A binder that settles on a protein's strands faces a problem of mixed chemistry. Greasy side chains that favor burial lie beside charged ones that are costly to strip of water unless they find a partner. The site here was such a surface, on POP5, a protein subunit of ribonuclease P/MRP, from the Pentapetalae group of flowering plants.

The target sequence, possibly a single domain, was: MVGFKNSYMVMEVLLDPNKEISGDDPIVVTQFNISKAIKDGILVNFGECGLASSLGSFQVKYVNPITKLCVMRASRDEYQKIWSSISMVRSIGNCPVLFNLLDLSGKFFKYEAKLACS

The binder, a nanobody of 116 residues, began as: QVQLVESGGGLVQPGGRLRLSCAASGFTDGILFTQWYRQSPGTERELVAAIFRRVDRIDYGDSVKGRFTISRDNAKTTVYLEMNSLKPEDTATYYCSAFYGDDEYWGRGTQVTVSS

Structure prediction before any mutation:
């Protein structure tokens, strides 16, 4: 059995400089909020079946709320669906946001020749 | 697999400086980013700094910003943490970690103690 291949997306979250931000709003670039916003976007764009197929492979691995850098894992089979949903996210809470993809890397984390034959 | 070894810890007076090293060996070409964390007894681990391998971005924790600098030596796959203006509050075990694939690898840690 061959292991699944994953892609990693390194992204930054950009705030709309023209958006009026309430003084009540907390900083919303967190691992929970990013994960929720992306999953909600997958649901909107691809329905419950699309979300369910993505849940096994989608994971937020790193979020810095100050620099707004994020690292996300997705299977190579699901990457395009997940990226299209991310690119359509327009806000997190009351903060308008855009995701800017900085790097896309695919690493096969199991050494398939060794692991598949063992 | 990735192996990480920290070094450079020690005892230093307040206001002093140290440089920590995190040497990576093994299949290091696939490392996405390397981090420094620290932990004092009775506290949770705190992010100190992160450096990304393929993206020109560096992150710092709030408590060390402006005093600590993370860098790397691409020729030797070593990540450094330059610590300046050290305070007693910086006393902790400092750990290096790296993400390679689905796995997070950790070193054994190096002790930094800041006291007079």
């Amino acid at each position: 059995m061959v292991g699944f291949k994953n892609s990693y997306m390194v992204m930054e979250v950009l705030l709309d400089p023209n958006k009026e931000i309430s003084g009540d709003d907390p900083i919303v670039v967190t691992q929970f909020n990013i994960s929720k916003a992306i999953k909600d976007g997958i649901l909107v764009n691809f329905g419950e079946c699309g979300l369910a197929s993505s849940l096994g492979s989608f994971q937020v691995k790193y979020v810095n709320p100050i620099t707004k850098l994020c690292v996300m894992r997705a299977s190579r089979d699901e990457y395009q669906k997940i990226w299209s949903s991310i690119s359509m996210v327009r806000s997190i809470g009351n903060c308008p946001v855009l995701f800017n993809l900085l790097d896309l890397s695919g690493k096969f984390f199991k050494y398939e020749a060794k692991l598949a034959c063992s | 697999q990735v192996q990480l070894v920290e070094s450079g810890g020690g005892l230093v007076q307040p206001g002093g400086r140290l440089r920590l090293s995190c040497a990576a060996s093994g299949f290091t070409d696939g490392i996405l980013f390397t981090q420094w964390y620290r932990q004092s007894p009775g506290t949770e681990r705190e992010l100190v700094a992160a450096i990304f391998r393929r993206v020109d971005r560096i992150d710092y924790g709030d408590s060390v910003k402006g005093r600590f600098t993370i860098s790397r030596d691409n020729a030797k796959t070593t990540v450094y943490l330059e610590m300046n203006s050290l305070k007693p509050e910086d006393t902790a075990t400092y750990y290096c970690s790296a993400f390679y694939g689905d796995d997070e690898y950790w070193g054994r840690g190096t002790q930094v103690t800041v006291s007079s």

Numbering runs sequentially along each chain and follows no antibody scheme. Every structure and binding outcome here was predicted by modelling, and none was measured. A script made each mutant from the incumbent, the best design so far.

The first mutant carried F52G in CDR2. The starting design had no reliable placement on the target, so F52 had no assignable contacts. The model predicted impaired binding. The mutant could not be placed either, leaving the loss without a structural explanation, and the start remained the incumbent.

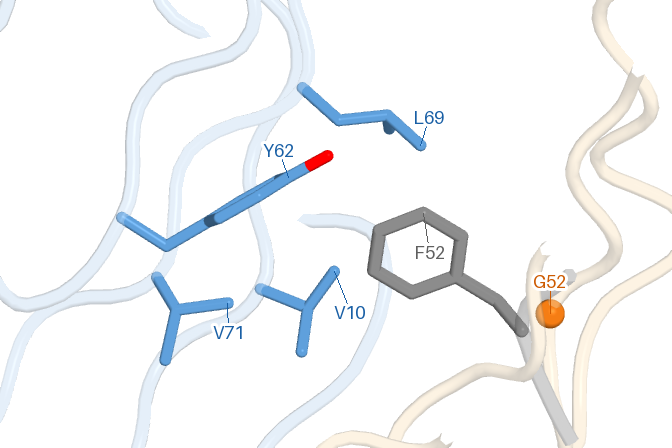
F52G is shown with target V10, Y62, L69 and V71, with the old side chain in gray, the new one in orange and the target's residues in blue. Dashes in these pictures mark polar contacts in a single prediction; the text goes by what most predictions agree on, which may be fewer bonds.

D59V exchanged a CDR2 acid, also without known partners, for a branched hydrophobe. This mutant was predicted to underperform the incumbent and was dropped. Its position on the target stayed uncertain, so contacts could not say why.

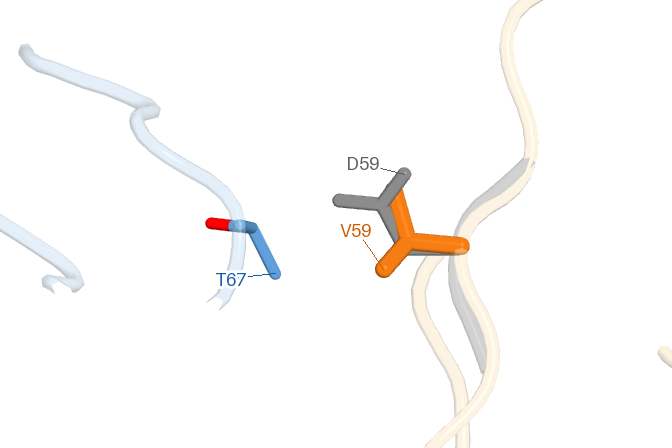
D59V is shown with target T67, the old binder laid onto the new pose.

Q35D in CDR1 came together with G101W in CDR3, again replacing residues whose contacts were unknown. Predicted affinity rose above that of the incumbent, and both edits were kept. The binder now had a credible pose, in which D35 hydrogen-bonded to target Y62 and W101 lay against target Y8, S105, G106 and K107. A polar anchor and a broad ring could each help seat a binder, but this mutant could not divide the credit.

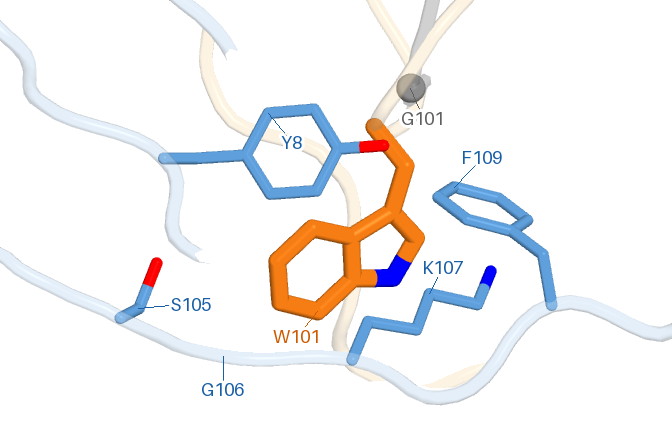
G101W is shown with target Y8, S105, G106, K107 and F109, the old binder laid onto the new pose.

R57S shortened a CDR2 arginine that formed a salt bridge with target E12, packed against E12 and L69, and hydrogen-bonded to the backbone of T67. The modelled interface bound far worse, and the edit was rejected. No dependable pose survived, probably because serine has neither the charge nor the reach to tie those residues together.

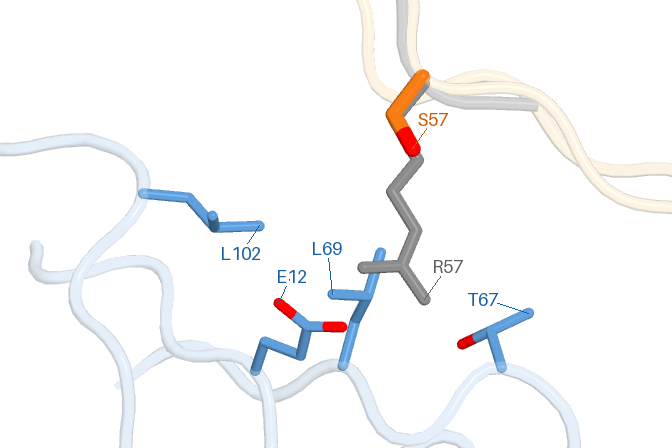
R57S is shown with target E12, T67, L69 and L102, the variant laid onto the earlier design's pose.

The next mutant paired V55A in CDR2 with E104D in CDR3. Binder V55 only grazed target L102, and binder E104 only grazed target Y62. The model indicated essentially unaltered binding, and the incumbent stayed. Neither shorter residue held a steady contact, suggesting that those glancing touches had been worth little.

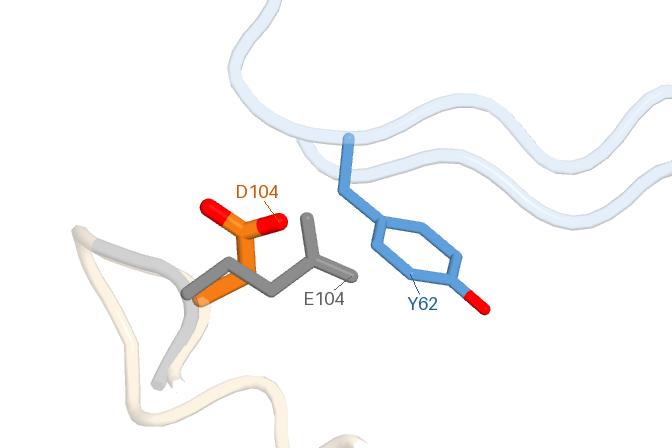
E104D is shown with target Y62.

F33I replaced a CDR1 ring that rested on target Y62, L69 and V71. The mutant was predicted to outperform the incumbent and took its place. I33 kept only Y62, and binder L32 lost its contact with target V71. These losses did not explain the gain, although a smaller side chain may have fitted the space more comfortably.

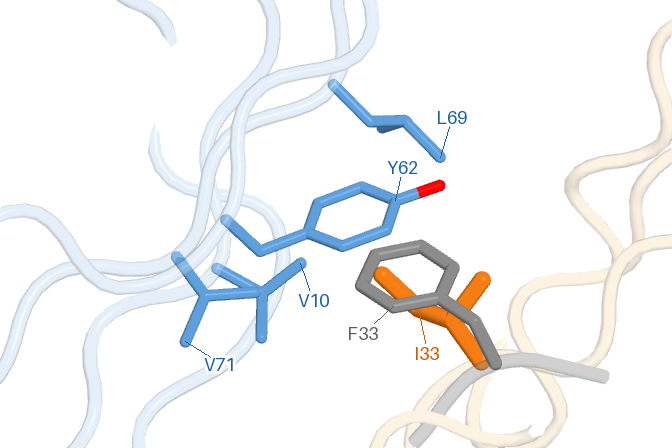
F33I is shown with target V10, Y62, L69 and V71.

F99M altered a CDR3 phenylalanine that packed against target K61, Y62 and V71. Computed affinity fell far below the incumbent's, so F99 was retained. Methionine kept K61 and Y62 but missed V71. Elsewhere contacts were reshuffled: binder L32 gained target Y8, for instance, while binder L47 left target I66 and R57 lost its backbone hydrogen bond. A rigid, flat ring probably set the binder's position in a way a flexible chain could not.

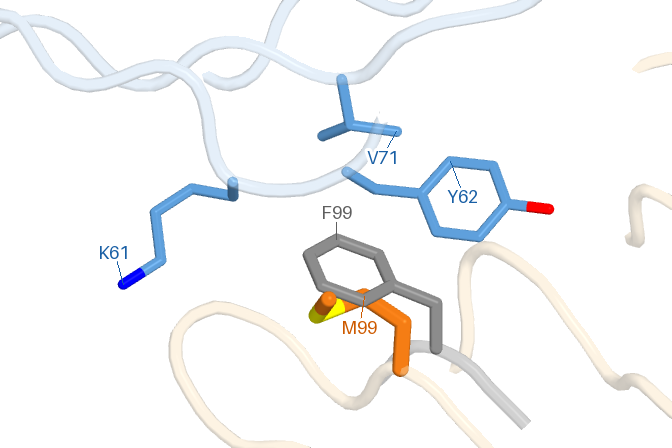
F99M is shown with target K61, Y62 and V71.

W101G removed the tryptophan then lying on target Y8, S105 and K107. In the model this interface bound worse, and the edit was discarded. The pose shifted, glycine merely brushed target F108 and F109, and binder D102 stopped packing on target Y8. Because D35 was still present, this reversal isolated a contribution from W101, plausibly that of holding CDR3 in place.

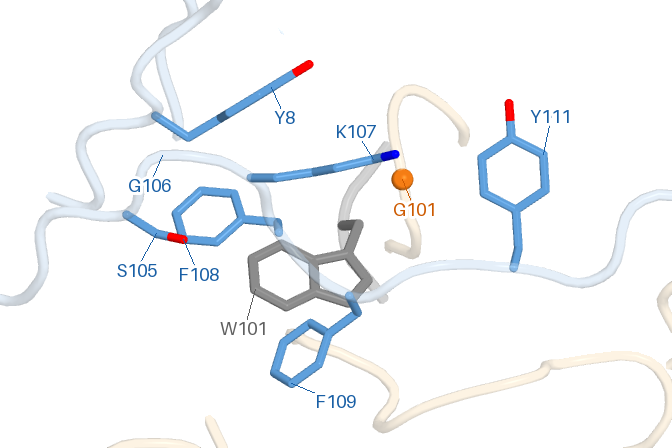
W101G is shown with target Y8, S105, G106, K107, F108, F109 and Y111.

I33F was combined with R54S in CDR2. Binder I33 touched target Y62, while R54 packed on target D103 and hydrogen-bonded to S105. The prediction was severely impaired binding, and neither edit was kept. F33 touched target Y62 and V71, S54 hydrogen-bonded to target D103, and binder D35 lost its bond to Y62. Phenylalanine had already fared worse than isoleucine at position 33, so the loss could not be assigned to R54S alone.

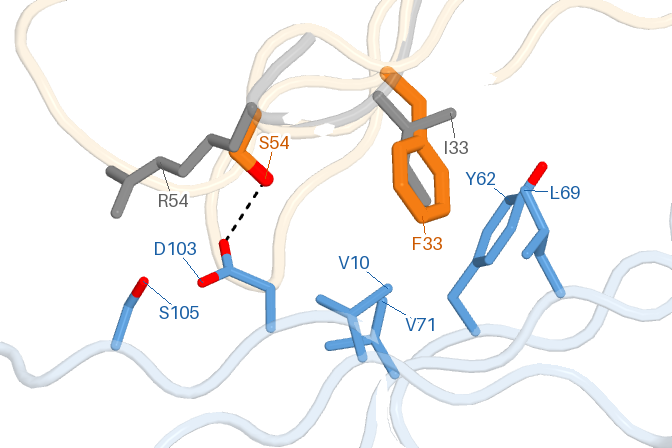
I33F and R54S are shown with target V10, Y62, L69, V71, D103 and S105.

R57G removed the side chain that bridged to target E12, bonded to the T67 backbone and rested on L69. This mutant was expected to fall far short of the incumbent and was set aside. As with serine, the model could no longer place the binder, which strengthened the inference that the long, charged arginine was an anchor.

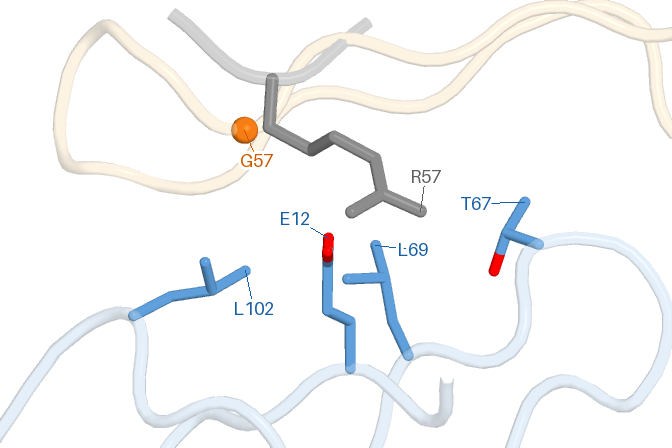
R57G is shown with target E12, T67, L69 and L102.

D102E lengthened a CDR3 acid by one methylene. The aspartate hydrogen-bonded to target Y8, packed on Y8 and K61, and formed a salt bridge with R73. Predicted affinity stood above the incumbent's, and the edit was carried forward. Glutamate preserved those contacts and added a salt bridge to target K61, while binder I31 gained target V71. The extra reach apparently let one carboxylate serve both basic residues.

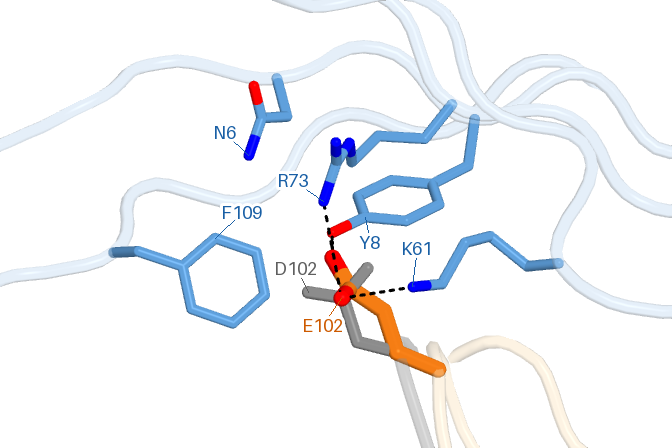
D102E is shown with target N6, Y8, K61, R73 and F109.

F52L changed the CDR2 ring, which by then lay against target V10 and D103. The interface was computed to bind better, making this mutant the incumbent. L52 packed on target V10 and L102, binder V55 picked up target D103, and R57 packed against target E12, although binder I31 lost target Y8, V10 and V71. Given the earlier result with glycine, the position seemed to need some hydrophobic bulk, with leucine the closer match to its aliphatic partners.

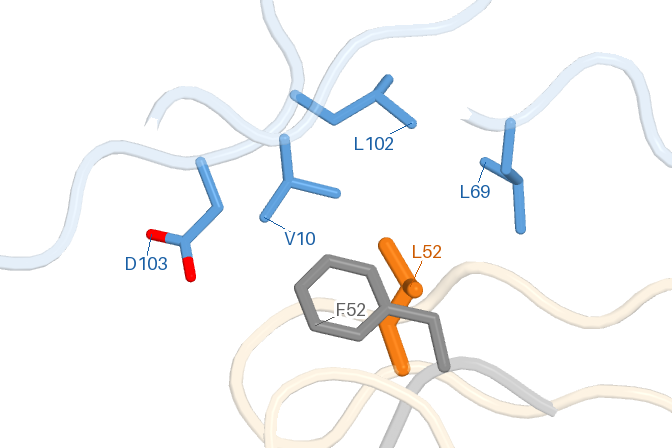
F52L is shown with target V10, L69, L102 and D103.

L32D put an acid in place of a CDR1 leucine resting on target V10 and V71. The model reported weaker binding, and L32 stayed. Aspartate made no lasting contact, and R57 lost its packing on target E12. Binder I31 took up target V10, V71 and S105 without restoring the predicted affinity. Valines offer a carboxylate nothing in exchange for its water, which likely explained the loss.

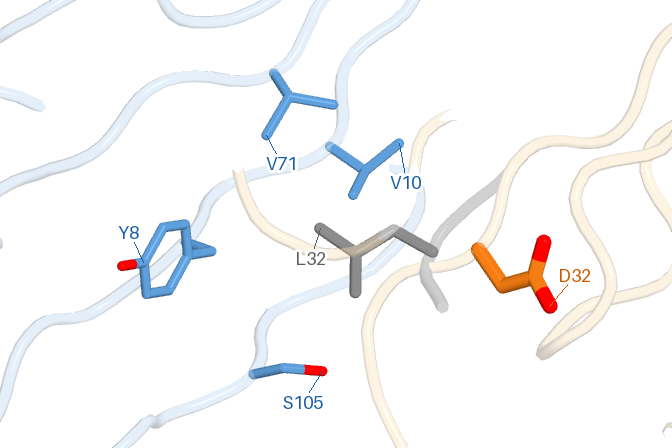
L32D is shown with target Y8, V10, V71 and S105.

D35S and F99D arrived together, changing the hydrogen-bond partner of target Y62 and the ring that covered target K61, Y62 and V71. The mutant was predicted to underperform the incumbent by a wide margin and was rejected. It had no trustworthy pose. A charge in place of the ring was a plausible cause, since even methionine had done poorly there, but the share due to D35S was unknown.

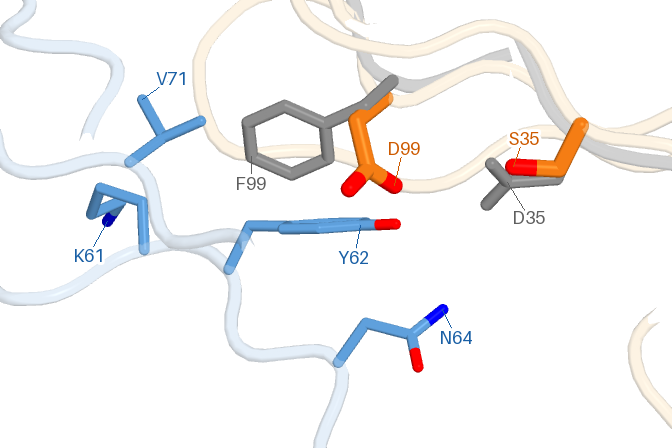
F99D and D35S are shown with target K61, Y62, N64 and V71, the variant laid onto the earlier design's pose.

T34I in CDR1 and I58R in CDR2 replaced residues with no steady hold on the target. Modelled affinity stood about level with that of the incumbent, which remained. Neither new side chain engaged the target. Binder I31 gained target V10, V71 and S105 while L52 lost V10 and L102, changes that may have offset each other.

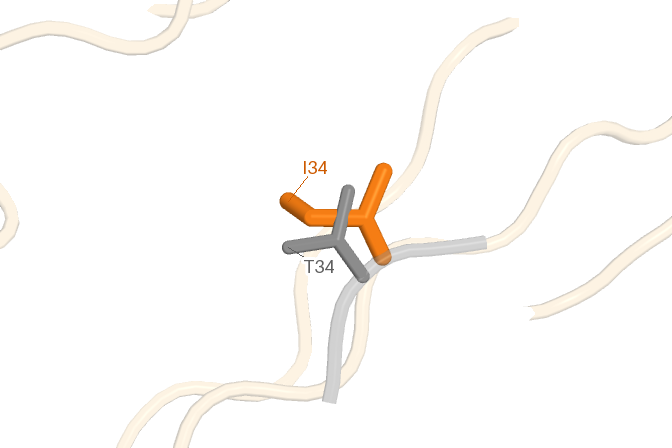
T34I is shown with no target residue close enough to be drawn.

E102L substituted a hydrophobe for the glutamate that bonded to target Y8 and bridged K61 and R73. The predicted interface bound much worse, and E102 was retained. Only a hydrogen bond involving backbone, to target K61, remained at this position. Leucine is similar in size to glutamate, so the missing carboxylate was the likely cause.

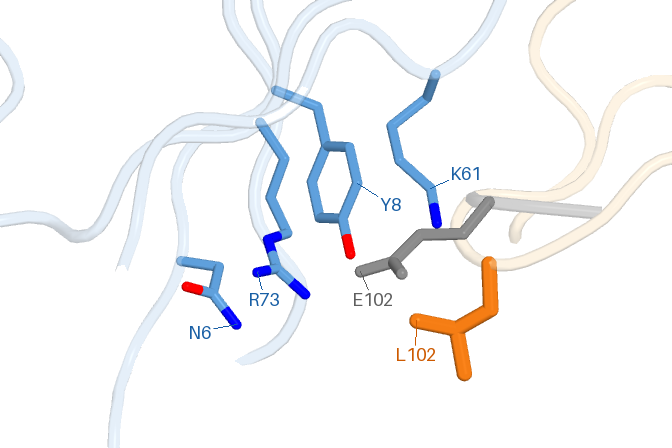
E102L is shown with target N6, Y8, K61 and R73.

T34I returned alongside E104M. Binder T34 had no steady partner, and E104 just brushed target Y62. The model predicted little change in binding, and neither edit was adopted. I34 again stayed clear of the target, while M104 packed on Y62 to no evident benefit.

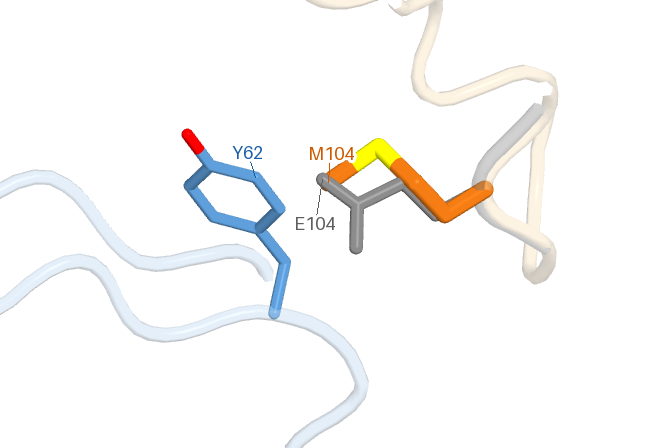
E104M, from the paired mutant, is shown with target Y62.

E104M was also made alone, replacing the same light touch on target Y62. The mutant was predicted to perform like the incumbent and did not displace it. Methionine again packed on Y62. Since aspartate, glutamate and methionine had all given similar results, this position was probably peripheral.

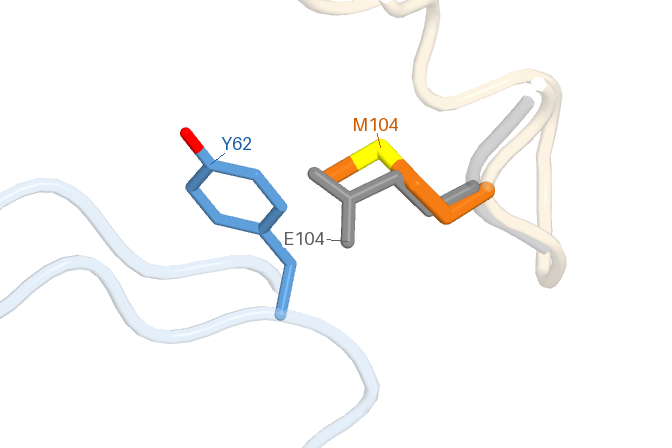
E104M, as a single edit, is shown with target Y62.

The best design overall carried F33I, Q35D, F52L, G101W and D102E. It had a confidently modelled interface and was predicted to bind far better than the start.

Its sequence was: QVQLVESGGGLVQPGGRLRLSCAASGFTDGILITDWYRQSPGTERELVAAILRRVDRIDYGDSVKGRFTISRDNAKTTVYLEMNSLKPEDTATYYCSAFYWEDEYWGRGTQVTVSS

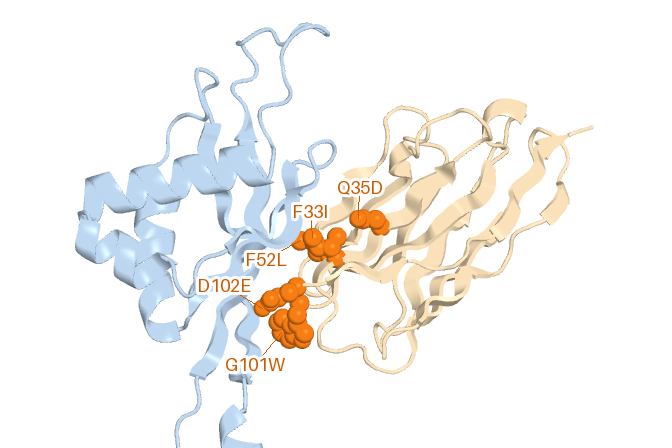
The whole final complex is shown with the target in pale blue, the binder in pale orange and the side chains that differ from the start as orange spheres.

The predictions favored a hydrophobic center surrounded by matched charges. Over target V10, K61, Y62, V71 and L102, they favored aliphatic side chains at binder positions 32, 33 and 52 and an aromatic ring at 99, with tryptophan at 101 covering target Y8 and S105 to K107. Binder R57 supplied a long positive side chain for target E12 and the T67 backbone, and binder E102 an acid long enough for both target K61 and R73.

Binder D35 bonded to target Y62 and R54 to target D103 and S105, though neither was tested alone. In the framework, untested Y37 bonded to target N64 and L47 rested on target I66 and T67. The edits tried at binder positions 34, 55, 58 and 104 made little difference.

The predictions argued against shortening R57, removing the charge at 102, giving up the rings at 99 and 101, and placing glycine at 52, valine at 59 or an acid against the target's valines. They also discouraged excess bulk, since at binder positions 33 and 52 a branched aliphatic side chain was favored over phenylalanine.